# Fitting a nanobody to a flavin reductase family protein

An arginine on a helix marks this site on an Actinomycetes flavin reductase family protein, its long, charged side chain lying beside strands rich in valine and alanine. Nearby loops complete the surface that faces the binder, a 112-residue nanobody.

Target sequence: MTEYPCADRDNGEFRHASGLLATGVSVVSTAGPAGSGGQTVSAMSVASYDPAMLLVCVNRRSPINDLVRANGTFCVNALAAHHSPVADSFAGRPRPGYAAWDFSCGEWDTSGARSPRLLDAVAVFDCVVAQIVPAGSHFVYLGAVSSTRHRTNPPLAYTGHRYHRLAVLTERASA

Starting nanobody: EVQLVESGGGLVQAGGSLRLSCVASGIDNGENKYAWYRQPPGNERDWVATITPIVTFYADSVKGRFTVSRDNAKNTLYLQMNSLEPEDTATYYCWDQLNEIWGQGTLVTVSS

Predicted structure:
């Protein structure tokens, strides 16, 4: 791979250090006549507030890439702390009693040809694909957000290759 | 009462070209998403191309040979098919994502 010759090749140091970053966890979902699917991602960010846009990074080997191209739309489902089984299912690591890449884990609205929406997600962003940019091992999806929903649920966090819940930092009172 | 009507199919020799049209009868202010699919004889419906207000995407099998476009003033979606091969023989359908409807299809036969 010579597209970015100045960049390091995949090595243990970069992979380890990048795993220390704290992120949220989301499932990218899509549906249409080409099929439906979902993929857990940790690389998600708001890209713009006006217009509303976000990005996600999806491994190039994910079967969701061809589906998103065919469907032209995707949904980003920001997971709550109790959704770690959903995260595992769409990362190919289903827990006992669940299937991999299957919308039966979690409470999903899968009606019609619309992208599946996780009903109790922290946030749900319906997106129209604005751009898909190859970036080495991943594609970067830039999405124009057409609809947003949210719930007051504690978010799921990911760092050190482990799921976490968040705790509010509190200042210590003087004695 | 949204309807899609495909036209422009027919018999063509390998290497030839055809232009398919899909006329939408409903209201579309250029914000809708459309796709072309095709169903080869005896096979499942395959994705061909997608057009949204922002992007176009193509299946690898047609990339570089087919071009999807739209004329919002006429509510018409087009599929320009060049360098046709016998493997392109299929019934071609347009899909309206907003209304979740298919057209009736138009048959394309590519002879060797």
């Amino acid at each position: 791979m010579t597209e970015y010759p100045c960049a390091d090749r995949d090595n243990g140091e970069f992979r380890h250090a990048s795993g220390l970053l704290a992120t949220g966890v989301s499932v990218v979902s899509t549906a249409g006549p080409a099929g439906s699917g979902g993929q857990t991602v940790s690389a998600m960010s708001v890209a713009s507030y006006d217009p509303a846009m976000l990005l996600v990074c999806v491994n190039r080997r994910s079967p969701i890439n061809d589906l998103v191209r065919a469907n032209g739309t995707f949904c980003v489902n920001a997971l709550a702390a109790h959704h770690s089984p959903v995260a595992d299912s769409f990362a190919g690591r289903p827990r006992p009693g669940y299937a991999a890449w299957d919308f039966s884990c979690g409470e999903w609205d899968t009606s019609g040809a619309r992208s599946p929406r996780l009903l109790d997600a922290v946030a749900v962003f319906d997106c129209v694909v604005a751009q898909i940019v190859p970036a080495g091992s991943h594609f970067v999806y830039l999405g124009a957000v057409s609809s947003t929903r949210h719930r007051t649920n504690p978010p799921l966090a990911y760092t050190g290759h482990r799921y976490h819940r968040l705790a509010v930092l509190t200042e210590r009172a003087s004695a | 009462e949204v309807q899609l009507v495909e036209s422009g199919g027919g018999l063509v020799q390998a290497g030839g070209s055809l232009r398919l049209s899909c006329v939408a009868s409903g209201i579309d202010n250029g914000e809708n998403k459309y796709a072309w699919y095709r169903q080869p004889p005896g096979n499942e419906r395959d994705w061909v191309a997608t057009i949204t207000p922002i992007v176009t995407f193509y299946a690898d099998s047609v990339k570089g040979r087919f071009t999807v476009s739209r004329d919002n003033a006429k509510n018409t979606l087009y599929l320009q098919m060049n360098s046709l091969e016998p493997e392109d023989t299929a019934t071609y359908y347009c899909w309206d994502q907003l209304n979740e409807i298919w057209g009736q299809g138009t048959l394309v036969t590519v002879s060797s």

All structures and changes in binding here are computed, not measured. Numbering runs sequentially along each chain, without an antibody scheme. Each candidate mutates the working design, the best binder so far, and is compared with it.

## The CDRs along the target's strands

Candidate 1 is p.Tyr34Leu/p.Gln97Tyr. In the binder, Tyr34 of CDR1 has no stable target contact, while Gln97 of CDR3 hydrogen-bonds to target Thr73. The pair is a large predicted loss for binding. No reliable pose emerges, so contacts cannot explain the result, and the starting design stays.

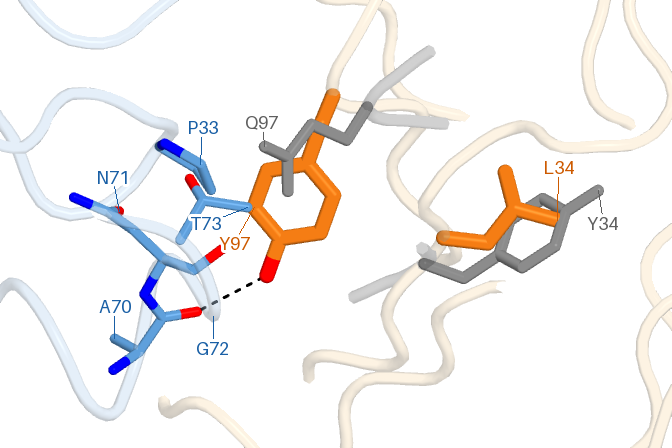
The p.Tyr34Leu/p.Gln97Tyr mutations near target Pro33 and Ala70 to Thr73, with old side chains gray, new ones orange and target residues blue. Each close-up shows one of several predicted models, with close polar atoms joined by dashes; a bond that most other predictions lack is treated as absent in the text.

Candidate 2, p.Phe57Tyr, adds a hydroxyl to a CDR2 ring that rests against the target's helical arginine, Arg69, and its Val129 and Ile132. The change is predicted to hurt binding badly. The binder cannot be placed with confidence; perhaps a polar tip suits this largely hydrophobic contact poorly.

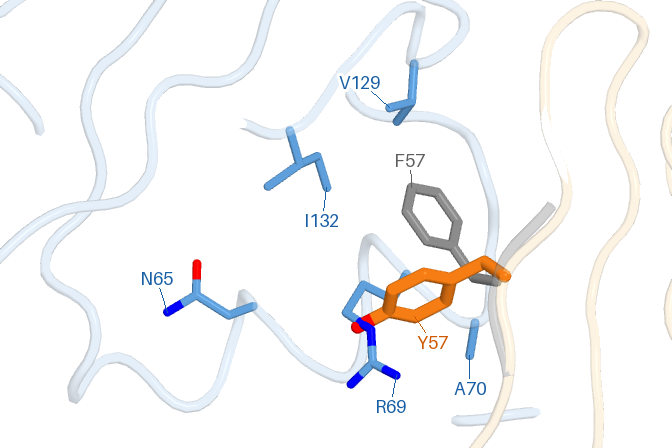
The p.Phe57Tyr variant laid onto the earlier pose, beside target Arg69, Val129 and Ile132.

Candidate 3 is p.Gln97Tyr alone, replacing the amide that bonds to target Thr73. It likely makes the modelled binder neither tighter nor looser, and is not kept. Tyr97 bonds instead to the backbone of target Ala113, which binder Trp95 stops touching, plausibly an even trade. The first candidate's loss therefore seems to come from p.Tyr34Leu or from the combination.

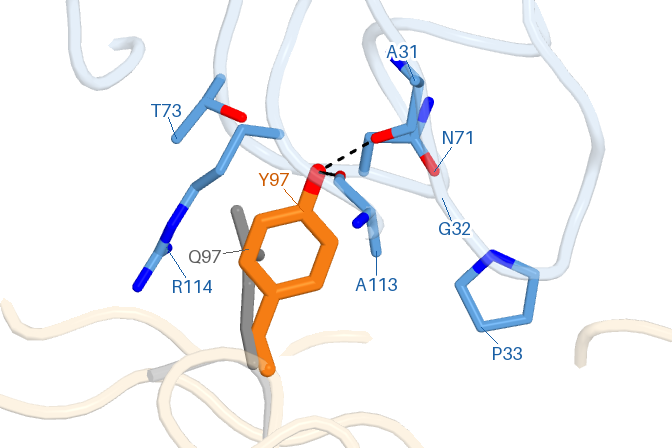
The p.Gln97Tyr mutation among target Pro33, Thr73 and Ala113.

## CDR2 between helix and strand

Candidate 4, p.Phe57Trp, enlarges the ring that meets target Arg69, Val129 and Ile132. The prediction flags a possible large affinity loss. The complex has no dependable arrangement, and the broader indole may fit less well between helix and strand.

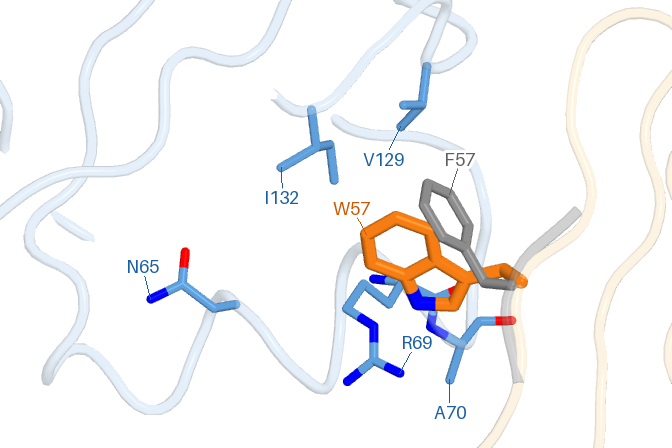
The p.Phe57Trp variant superposed on the earlier pose, with target Arg69, Val129 and Ile132.

Candidate 5, p.Phe57Ser, swaps the same ring for a small polar group. In predicted binding, this presumably makes the binder far inferior to the working design. Its pose is again uncertain. Serine is probably too short to cover the surface that phenylalanine spans.

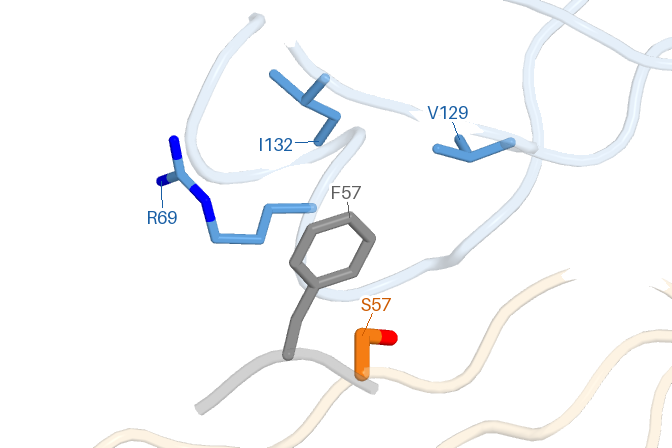
The p.Phe57Ser mutation with target Arg69, Val129 and Ile132.

Candidate 6, p.Thr52Asp, alters a CDR2 residue that only grazes target Gly72, Val128 and Val129. With this mutation in place, the binder is expected to bind much more loosely. No convincing pose results. A carboxylate beside the valines would likely give up water without gaining a charged partner.

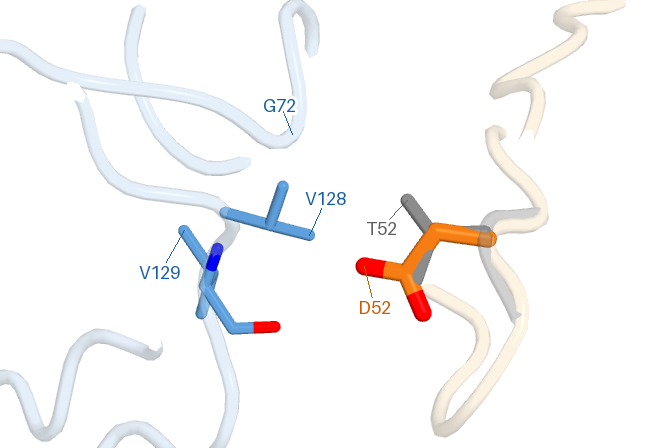
The p.Thr52Asp variant overlaid on the earlier pose, near target Gly72, Val128 and Val129.

## The strand surface and the flanking loop

Candidate 7 is p.Ile54Leu/p.Glu100Arg. Ile54 in CDR2 touches target Ala130; Glu100 in CDR3 lies against target Gly112 and Ala113, bonding to the latter's backbone. The pair is computed to be about binding-neutral and is set aside. Leu54 additionally reaches target Val128, while Arg100 stays against Ala113 and bonds to the Gly112 backbone. Binder Gln97 shifts its bond from target Thr73 to the Ala31 backbone. The loop may tolerate charge reversal because it offers backbone contacts to either side chain.

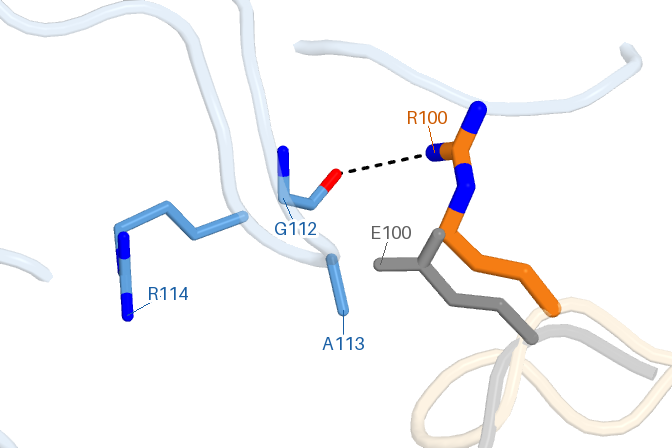
The p.Glu100Arg mutation beside target Gly112, Ala113 and Arg114.

Candidate 8 is p.Asp28Ser/p.Ile54Tyr. Asp28 in CDR1 makes no lasting target contact, and binder Ile54 meets only target Ala130. The change greatly helps predicted binding and becomes the working design. Tyr54 spreads over target Val128, Ala130 and Ala144, while Ser28 remains unengaged. Binder Thr52 settles against target Gly72 and bonds to the Val129 backbone, and binder Gln97 trades its bond to target Thr73 for one to the Ala113 backbone. A flat ring plausibly covers these short side chains well, though this candidate cannot separate the two mutations.

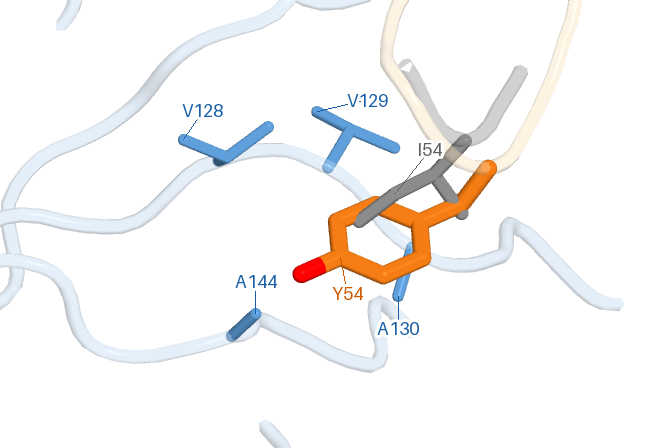
The p.Ile54Tyr mutation with target Val128, Val129, Ala130 and Ala144.

Candidate 9 is p.Lys33Asn/p.Glu100Met. Lys33 in CDR1 leans on target Thr73 and Val128; binder Glu100 now supplements its loop contacts with a salt bridge to target Arg114. The pair likely leaves modelled binding neither tighter nor looser, and is not carried forward. Asn33 touches target Gly72 and bonds to its backbone. Met100 keeps the packing against target Gly112 and Ala113 but loses the hydrogen bond and salt bridge. Either those polar links matter little or the mutations offset each other.

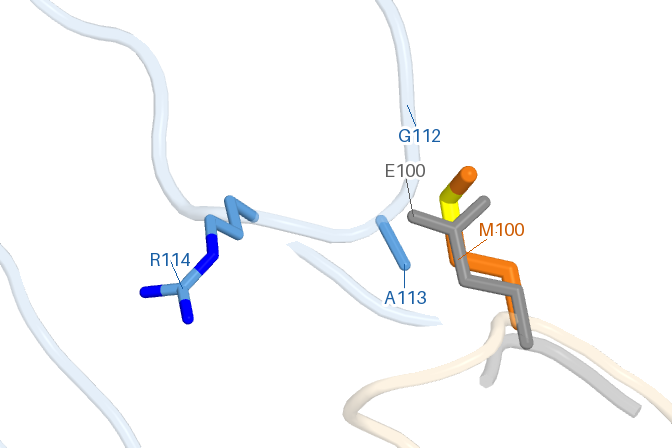
The p.Glu100Met mutation at the target's Gly112 to Arg114 loop.

Candidate 10 is p.Tyr54Trp/p.Phe57Tyr, changing the ring over target Val128, Ala130 and Ala144 and the ring against Arg69, Val129 and Ile132. The prediction flags a possible affinity loss. Trp54 keeps the same partners, whereas Tyr57 gains a bond to the target's Ile132 backbone and leaves Val129. That lost packing could be the cost, consistent with candidate 2, but Trp54 may contribute.

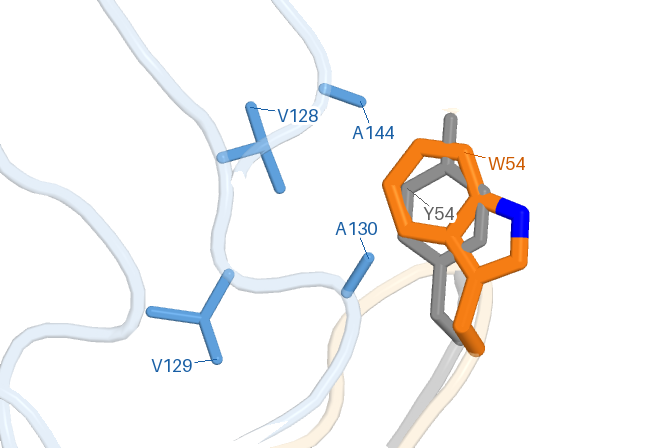
The p.Tyr54Trp mutation over target Val128, Ala130 and Ala144.

## Around the end of the helix

Candidate 11 is p.Phe57Met/p.Gln97Lys. Binder Phe57 spans target Arg69, Val129 and Ile132, and binder Gln97 bonds to the backbones of target Ala31 and Ala113. In computed binding, the pair is presumably far inferior to the working design. No trustworthy pose is available. Losing the rigid ring and adding a charge are both possible causes.

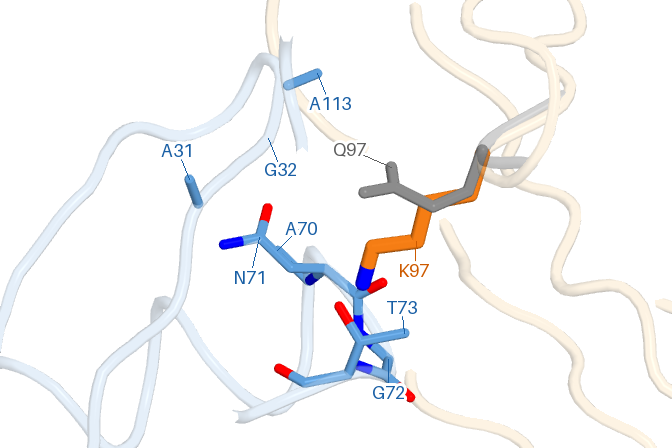
The p.Gln97Lys mutation laid onto the earlier pose, near target Ala31, Thr73 and Ala113.

Candidate 12 is p.Thr50Arg/p.Glu100Tyr. Thr50 in CDR2 touches target Ala70 and bonds to its backbone, while binder Glu100 engages target Gly112 to Arg114. With both mutations in place, the binder is predicted to bind far more loosely. Its placement is unresolved. Since position 100 varies in two neutral candidates, suspicion falls on a bulky arginine crowding the helix, though neither mutation is isolated.

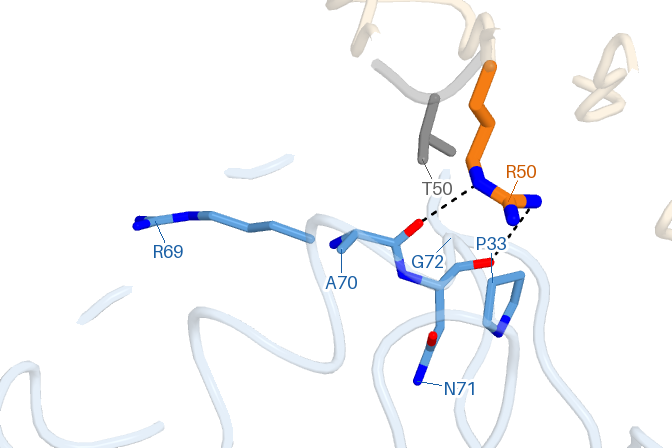
The p.Thr50Arg mutation near target Pro33 and Arg69 to Gly72.

## The target's Val128 and Val129

Candidate 13, p.Tyr54Ile, removes the ring covering target Val128, Ala130 and Ala144 while retaining binder Ser28. The reversion is a predicted loss for binding. Ile54 reaches only target Ala130, and binder Thr52 loses its packing and its bond to target Val129. Binder Tyr58 and Asp60 regain a hydrogen bond and a salt bridge, respectively, with target Arg69, apparently without compensating. This isolates a benefit from Tyr54, which probably also helps seat its CDR2 neighbor.

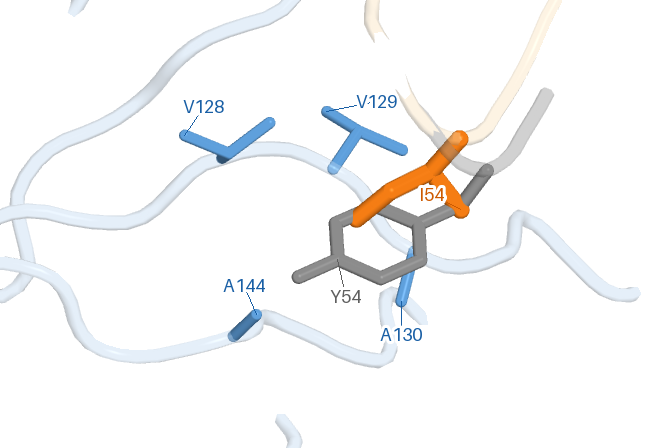
The p.Tyr54Ile mutation beside target Val128, Ala130 and Ala144.

Candidate 14, p.Lys33Val, shortens the side chain lying on target Thr73 and Val128. The change helps predicted binding and joins the working design. Val33 contacts target Gly72 and Val128, although binder Gln97 loses its bond to target Ala113. A compact nonpolar group likely suits this spot better than charged lysine or polar asparagine.

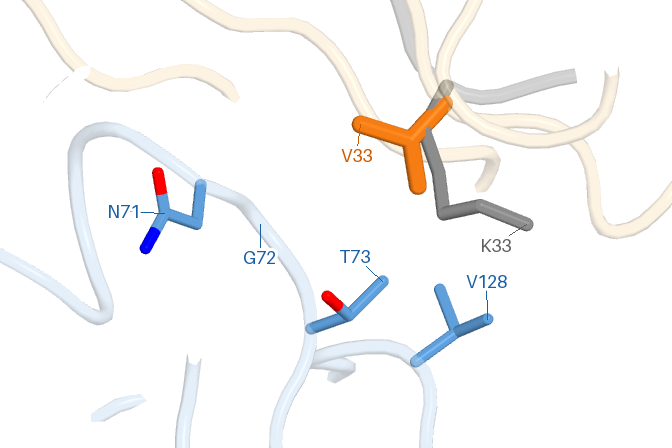
The p.Lys33Val mutation with target Gly72, Thr73 and Val128.

Candidate 15 is p.Phe57Trp/p.Trp95Phe. Binder Phe57 still meets target Arg69, Val129 and Ile132, and Trp95 in CDR3 touches target Pro33 and Ala113. The pair likely makes a looser binder in the model, and is dropped. Trp57 retains its partners, but Phe95 misses target Ala113. Binder Trp47 and Val55 lose contact with target Arg69 and Val129, respectively, and the salt bridge to Arg114 breaks. The resized rings may shift the binder, with neither clearly responsible.

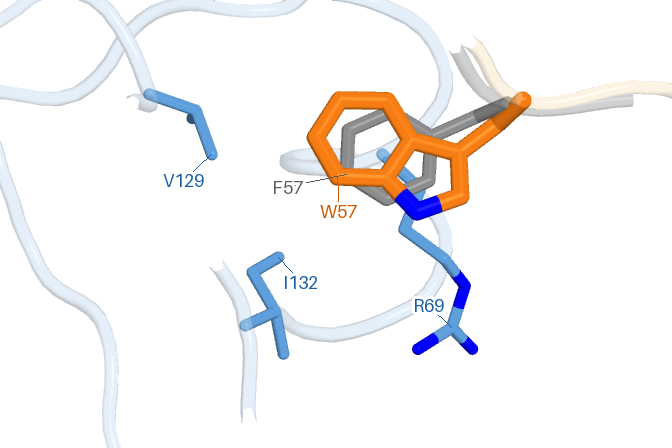
The p.Phe57Trp mutation against target Arg69, Val129 and Ile132.

## The whole interface

The best design is candidate 14, carrying p.Asp28Ser/p.Lys33Val/p.Ile54Tyr. It has a confidently modelled interface and is predicted to bind far better than the start.

Final sequence: EVQLVESGGGLVQAGGSLRLSCVASGISNGENVYAWYRQPPGNERDWVATITPYVTFYADSVKGRFTVSRDNAKNTLYLQMNSLEPEDTATYYCWDQLNEIWGQGTLVTVSS

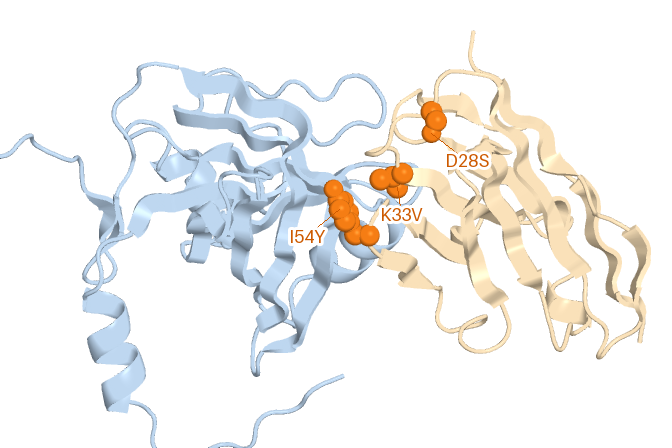
The final complex, with the target pale blue, the binder pale orange and side chains that differ from the start as orange spheres.

The predictions favor close nonpolar packing backed by hydrogen bonds to the target's backbone. On the binder, that means tyrosine at 54 across the strand surface, phenylalanine at 57 between helix and strand, and compact valine at 33. Small, uncharged threonines at 50 and 52 supply bonds to that backbone. Binder Trp47 covers the helix, while Tyr37, Trp95 and Trp102 surround target Pro33.

Binder positions 97 and 100 appear more permissive, and any contribution from Ser28 remains unclear. The predictions argue against replacing Phe57 or putting aspartate at 52 and, on evidence from paired mutations only, against arginine at 50 or leucine at 34.